# Mutating a nanobody against S-adenosylmethionine decarboxylase

The starting design was a 126-residue nanobody, modelled with its CDR2 and CDR3 loops resting against the S-adenosylmethionine decarboxylase proenzyme of Desulfofundulus kuznetsovii. Nothing here was measured: all structures and all effects on binding are a model's predictions.

Target sequence, possibly one domain of the protein: MRVGVHYIADLSMCRTNFTDHRELQDLALKVCRLAGMRVIGITASTLTDGPNTGATVVVGLAESHLSVHTWPELEYAAVDLFTCGDPNRGKMAFESLCAAFRPQVKRVRQVVRAAEVGACGE

Starting nanobody: DVQLVESGGGLVQAGGSLRVSCAASGRTSSTPTMGWFRQAPGKEREFVAAINRTLGSTYYADSVKGRFTISRDSAKNTVYLQMNSLKPEDTAVYYCAARRPGSPTGLEELSSYNYWGQGTQVTVSS

A model of the two together, with the target as the first chain:
């Protein structure tokens, strides 16, 4: 039995970068809606640390979540999506979000959750 | 205000190895991605390899993949290009470049880069 799947990406050497959470939020909502995923909430912020400015967006989905964190000064973004729902919709949203950064180097991992159930206490 | 200085060029026999270096100075924190380009006589400058100096991510032109390795030494603010299995076709002036922040173009495009070194000559004899 599986509970869900995580998709995890390191997007490097990106040709498109986001410093402002408003643009990034709009993108994240768009890819989720086009994939047919129901948005139930969103948290977004722009964080400045000295000369560096990055954005964070976390989208709550009915049976899932999507998050993205950007480091425009490094031309880098970290994207993850966990879904308990239709894996094809989750994968489509994830791939669409990654593609929007136009990364020249992308590393993706897929992790199946609850594939093995550990012993409880005893 | 980034200054780039290449070194390590020279003459080498076909099949040999050579390492060129690029020392970066100035406001290098705003230019994490650096690349190597080369220009053979009578040809246009072409992309060789790029590296993100902070994250270590690398990207290679197909023509050098498996033979060349780009690397960095963060302590010395230096990028290296280790060139193995050299061919006469690799003869060129090798240029170090730093990528323009926010560039919309790809790593292979000259327009992605706004700082350039003076170049170092690599000559591969048969």
């Amino acid at each position: 039995m599986r509970v869900g799947v995580h998709y995890i990406a390191d997007l490097s050497m990106c040709r498109t970068n986001f410093t402002d959470h408003r643009e990034l939020q709009d993108l994240a909502l768009k890819v989720c809606r086009l994939a047919g995923m129901r948005v139930i909430g969103i948290t977004a912020s722009t964080l400045t640390d000295g000369p560096n400015t990055g954005a964070t967006v976390v989208v709550g989905l009915a049976e899932s979540h999507l998050s993205v964190h950007t480091w425009p000064e490094l031309e880098y973004a970290a994207v993850d999506l966990f879904t308990c729902g239709d894996p094809n919709r989750g994968k489509m949203a994830f791939e669409s979000l990654c593609a929007a950064f136009r990364p020249q180097v992308k590393r993706v991992r897929q992790v199946v959750r609850a594939a093995e159930v550990g012993a409880c206490g005893e | 205000d980034v200054q780039l200085v290449e070194s390590g060029g020279g003459l080498v026999q076909a099949g040999g190895s050579l390492r060129v270096s690029c020392a970066a100075s100035g406001r290098t924190s705003s230019t994490p991605t650096m690349g190597w380009f080369r220009q053979a006589p009578g040809k246009e400058r072409e992309f060789v390899a790029a590296i993100n100096r902070t994250l270590g991510s690398t990207y290679y032109a197909d023509s050098v993949k498996g033979r060349f390795t780009i690397s960095r030494d963060s302590a010395k603010n230096t990028v290296y290009l280790q060139m193995n299995s050299l061919k006469p076709e690799d003869t060129a002036v090798y240029y170090c470049a730093a990528r323009r922040p926010g560039s919309p173009t790809g790593l292979e495009e000259l327009s992605s880069y706004n700082y350039w070194g003076q170049g170092t000559q690599v000559t591969v004899s048969s």

Residues are numbered sequentially along each chain, without an antibody numbering scheme.

In the nanobody's CDR2, N52 hydrogen-bonded to the backbone of target L74, T54 leaned on L74, and L55 lay against L74 and Y76. Further along, S57 hydrogen-bonded to target S12, and Y59 touched target V105. Target E75 took a hydrogen bond from T33 in CDR1 and a salt bridge from R99 in CDR3. Also in CDR3, L107 nestled against target M13 and Q104, and both its backbone and E108 hydrogen-bonded to Q104.

Each design was made from, and compared with, the best one so far, called the reference.

## 1. N52->E/S103->R

This pair of mutations, in CDR2 and CDR3, scored far below the reference. Nanobody N52 had bonded to the backbone of target L74, while S103 only grazed target R15. With both replaced, the model could not place the nanobody reliably.

Glutamate lacks asparagine's hydrogen-bond donor, and the new arginine could have been repelled by R15. Either might be responsible, since they were changed together.

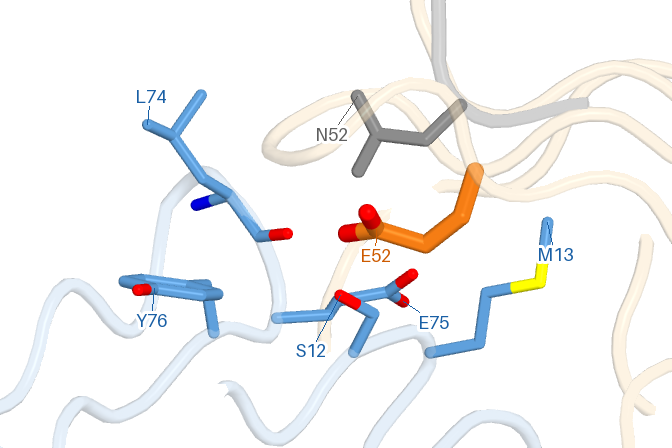
N52->E laid onto the earlier pose near target L74, E75 and Y76, with the old side chain gray, the new one orange and target residues blue. These views use one predicted model apiece and draw its polar contacts as dashes; only those that persist from model to model count as bonds in the text.

## 2. S103->W

Tryptophan at this CDR3 position scored level with the reference and was not kept. The serine had brushed target R15, and the much larger ring merely brushed R15 and E75. Elsewhere, nanobody Y59 gained contact with target Q104 and P101 with target E73 and E75, while T33 lost its bond to E75. Position 103 seems to sit at the rim, where a ring has little to bury itself against.

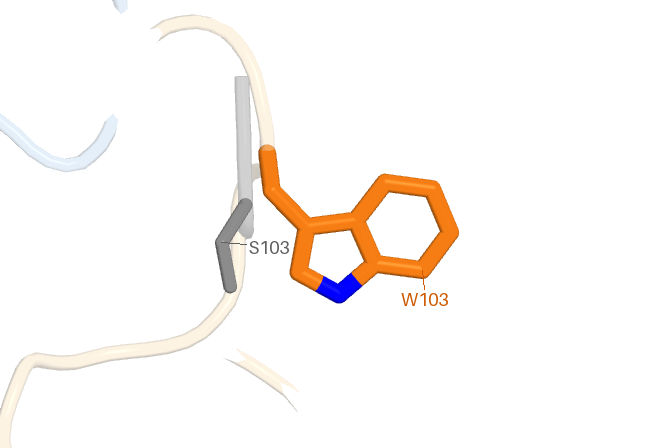
S103->W, with no target residue near enough to draw.

## 3. L55->R

With arginine at position 55 of CDR2, the nanobody was predicted to bind far more weakly. The leucine had sat against target L74 and Y76, and without it no dependable binding arrangement emerged. Those two residues offer a largely nonpolar surface, which probably suits a compact hydrocarbon side chain better than a long, charged one.

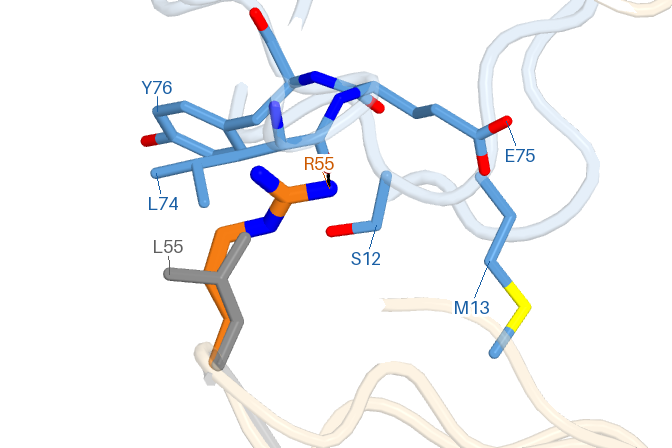
L55->R beside target L74 and Y76, with S12, M13 and E75 also drawn.

## 4. T105->L

This CDR3 mutation left predicted binding essentially unchanged, and the reference stayed. Nanobody T105 had only skimmed target R15, and leucine skimmed R15 and Q104. Extra hydrophobic surface is useful when it gets buried, and here it apparently did not.

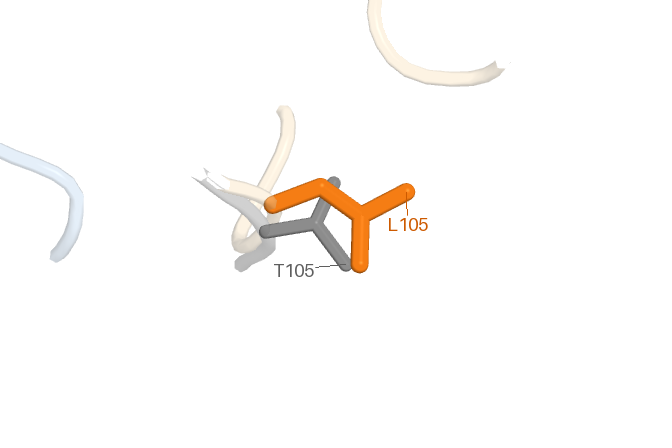
T105->L, with no target residue within drawing range.

## 5. E108->D

Shortening this CDR3 side chain gave a design that was inferior by the score. Nanobody E108 had hydrogen-bonded to target Q104, whereas aspartate kept no consistent contact with the target. The two acids share a charge and differ by one methylene group, so the likely problem was reach.

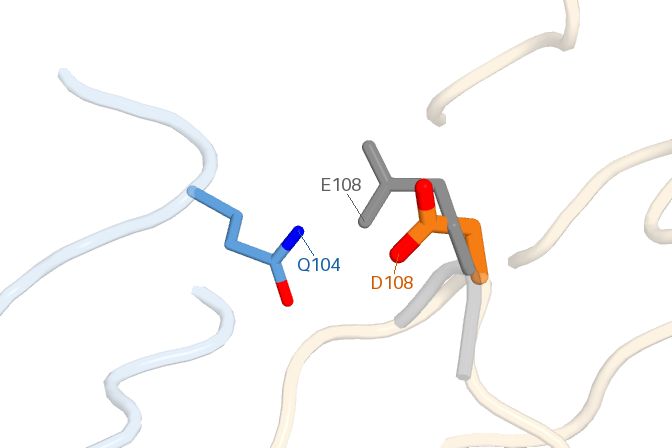
E108->D near target Q104.

## 6. N52->I

Isoleucine at position 52 of CDR2 was expected to make a much weaker binder. The asparagine's hydrogen bond to the backbone of target L74 was no longer possible, and the complex could not be modelled with confidence.

Isoleucine is similar in size to asparagine, but branched and nonpolar. Because this mutation came alone, it showed that N52 mattered, plausibly by satisfying a backbone group that would otherwise be buried without a partner.

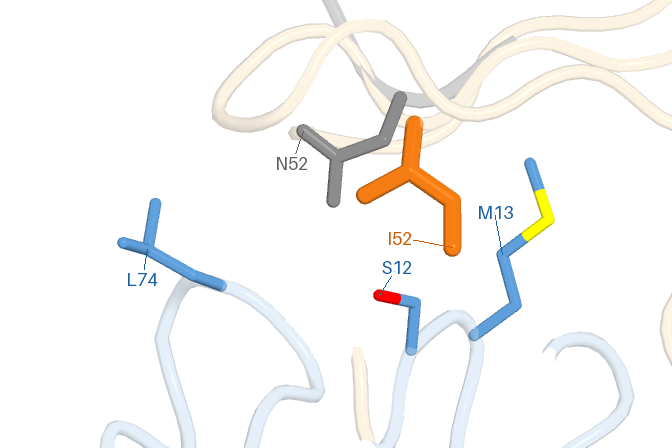
N52->I laid onto the earlier pose near target S12, M13 and L74.

## 7. P104->S

This CDR3 mutation scored above the reference and was carried forward. Proline and serine both made only glancing contact with target R15 and R102, so the contacts did not explain the gain. Proline restricts the backbone and has no amide hydrogen to donate, and a small, more flexible residue may have let the loop settle more comfortably.

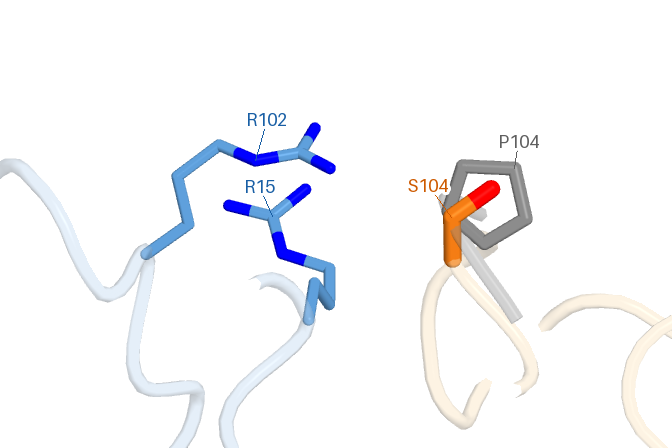
P104->S next to target R15 and R102.

## 8. S57->A

Alanine at this CDR2 position was neither superior nor inferior by the score, so serine stayed. Nanobody S57 had hydrogen-bonded to target S12, and alanine only lightly touched S12 and M13. That bond evidently contributed little, perhaps because water could serve the target's serine about as well.

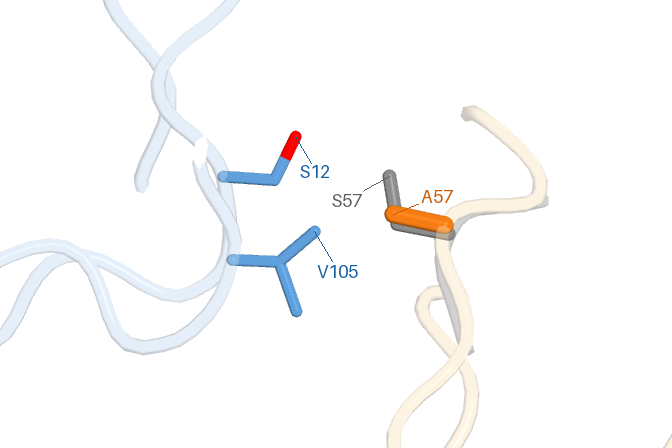
S57->A with target S12 and V105.

## 9. N52->M/T54->W

These two CDR2 mutations were predicted to weaken binding. Nanobody N52 and T54 had both engaged target L74, but now the nanobody sat differently. M52 lay against target E23 and D26. W54 touched target F18, E23, D26, L27 and K30, and hydrogen-bonded to D26 through its backbone.

All these new contacts belonged to another patch of the target, and they did not make up for leaving the original one. The loss of asparagine, the bulk of tryptophan or both could have driven the move.

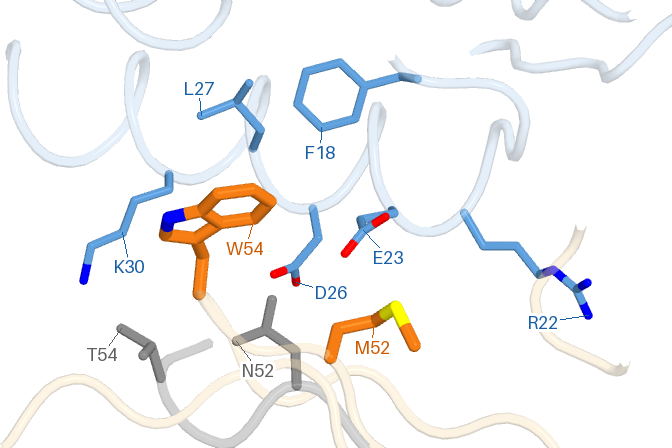
T54->W/N52->M, with the old nanobody laid onto the new pose by target F18, R22, E23, D26, L27 and K30.

## 10. N52->I

Tried again on the reference that carried P104->S, this CDR2 mutation scored far below it. Once more, removing the side chain that bonded to the backbone of target L74 left the nanobody without a credible placement. The improvement in CDR3 had not made N52 dispensable.

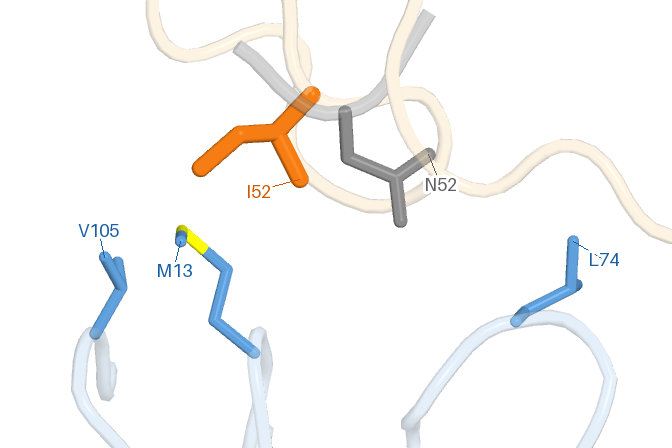
N52->I with target M13, L74 and V105.

## 11. L55->F/S104->D

This combination of CDR2 and CDR3 mutations was expected to be a far weaker binder. Nanobody L55 had rested on target L74 and Y76, and S104 had been just within reach of target R15 and R102. The double mutant produced no trustworthy complex.

Phenylalanine is nonpolar but may have been the wrong shape for the leucine's spot. Aspartate might seem a natural partner for two arginines, yet it could also have disturbed the loop. The two effects could not be separated.

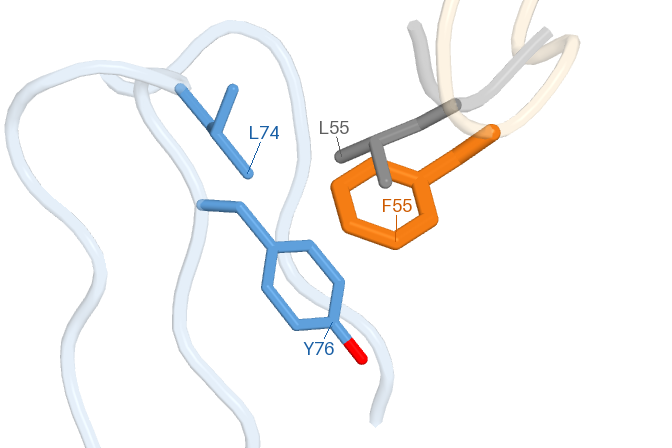
L55->F beside target L74 and Y76.

## 12. Y113->L

Leucine near the end of CDR3 was predicted to make the nanobody bind more tightly, and this design became the reference. Neither the old nor the new residue had lasting contact with the target. Elsewhere, nanobody Y59 gained contact with target M13, P101 settled against target E73 and E75, and T33 lost its bond to E75.

The effect was presumably indirect, through the way CDR3 folded against the nanobody. Similar shifts had accompanied S103->W without any gain, so they were not a full explanation.

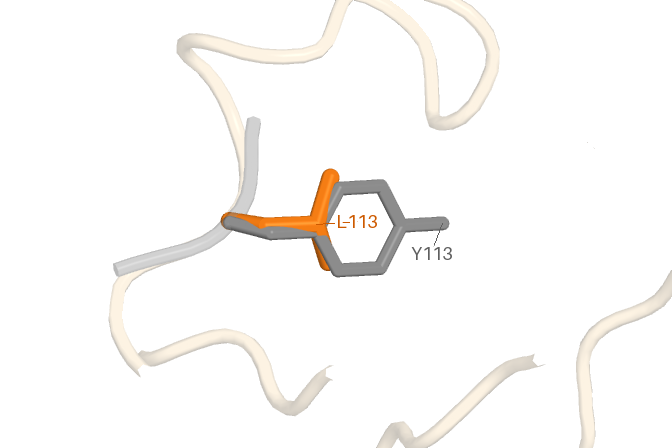
Y113->L, with no target residue close enough to show.

## 13. S104->F

Phenylalanine at this CDR3 position was far inferior by the score. In the reference, the backbone of nanobody S104 now hydrogen-bonded to target R102. Phenylalanine lost that bond and only grazed R15 and R102. A side chain can influence what its backbone does, and the bulky ring may have pushed the loop out of bonding position.

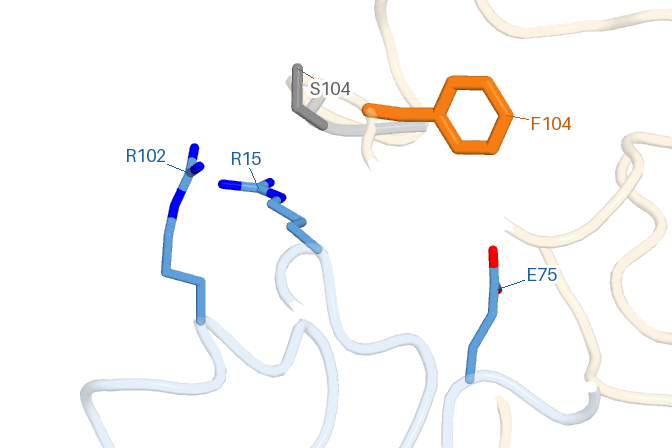
S104->F near target R15, E75 and R102.

## 14. I51->F

This mutation at the start of CDR2 scored far below the reference. Nanobody I51 had hardly touched target M13, yet with phenylalanine the model found no convincing way to dock. So slight a contact does not account for the drop. Position 51 usually points into a nanobody's own core, so a ring there may have distorted the loop carrying N52 and L55.

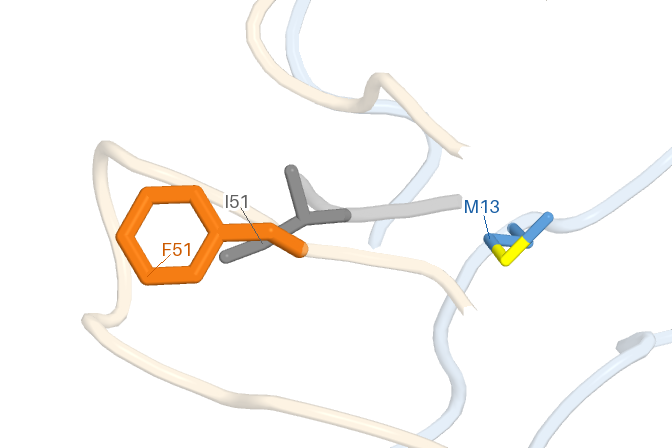
I51->F with target M13.

## 15. L107->H

With histidine at this CDR3 position, binding was predicted to be much weaker. Nanobody L107 had pressed against target M13 and Q104 and bonded to Q104 through its backbone. After the mutation, the nanobody's position became uncertain. A flat, polar ring is probably a poor substitute for leucine against methionine, and a poor fit could also have cost the backbone bond.

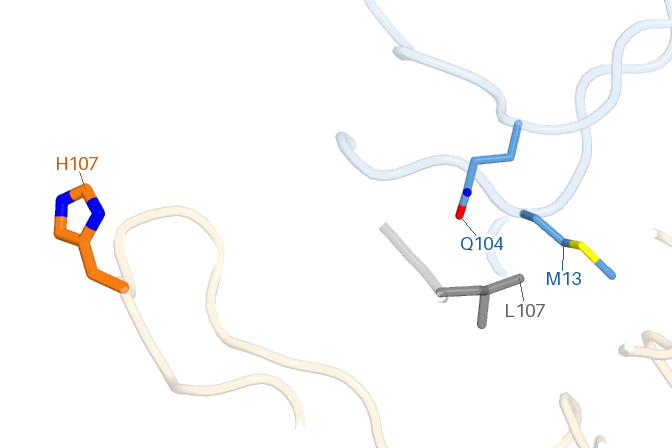
L107->H laid onto the earlier pose beside target M13 and Q104.

## 16. T54->I/Y59->L

These two CDR2 mutations were superior by the score, and both were kept. Nanobody I54 leaned on target L74 as threonine had, and L59 touched target M13, Q104 and V105 as tyrosine had. Nearby, L107 no longer made its packing contact with Q104.

Isoleucine keeps threonine's branching but drops the hydroxyl, which should suit a leucine partner. Leucine at 59 may have fitted more neatly among its largely nonpolar neighbours. Neither was tested alone, so the credit belongs to the pair.

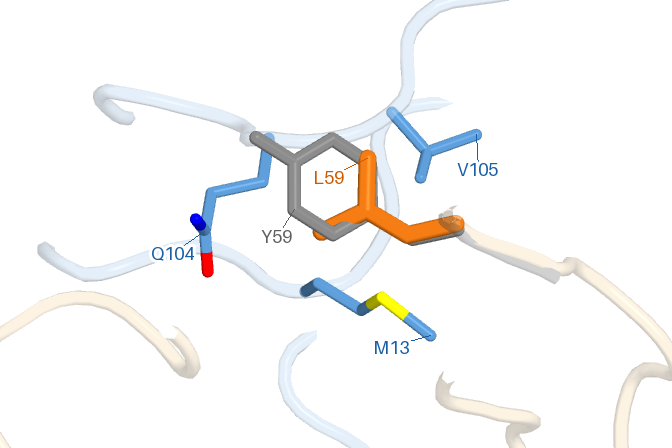
Y59->L against target M13, Q104 and V105.

## The final design

The best design carried T54->I/Y59->L/P104->S/Y113->L. It scored far above the starting nanobody, and its interface was predicted with confidence.

Final nanobody: DVQLVESGGGLVQAGGSLRVSCAASGRTSSTPTMGWFRQAPGKEREFVAAINRILGSTLYADSVKGRFTISRDSAKNTVYLQMNSLKPEDTAVYYCAARRPGSSTGLEELSSLNYWGQGTQVTVSS

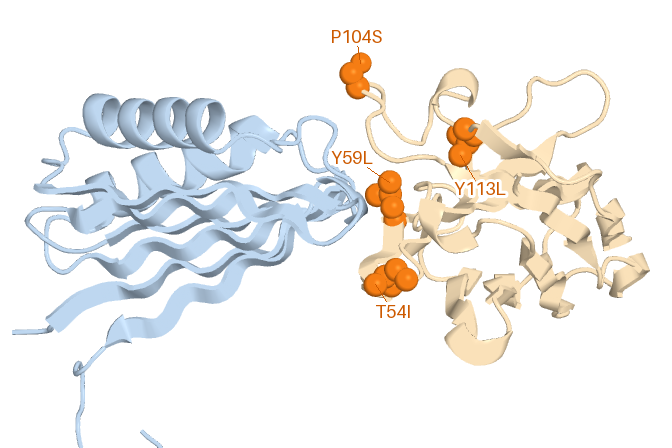
The final complex, with the target pale blue, the nanobody pale orange and the side chains that differ from the start as orange spheres.

## What this target wants

The predictions favor nonpolar side chains on two patches. Target L74, in a helix, was covered by nanobody P32, I54 and L55, with L55 also reaching Y76 on a strand. Around target M13 and V105, leucines at nanobody positions 59 and 107 served well.

They also favor well-placed polar groups: asparagine at 52 for the backbone of target L74, glutamate at 108 to reach target Q104, and serine at 104, whose backbone met target R102. Target E75 was held by nanobody R99, P101 and the backbone of G102, though none of these was varied. Away from the interface, leucine was preferred to tyrosine at 113, while positions 57, 103 and 105 tolerated the substitutions tried without gaining from them.

The predictions argue against replacing N52, putting arginine at 55 or histidine at 107, shortening E108, and placing phenylalanine at 51 or 104.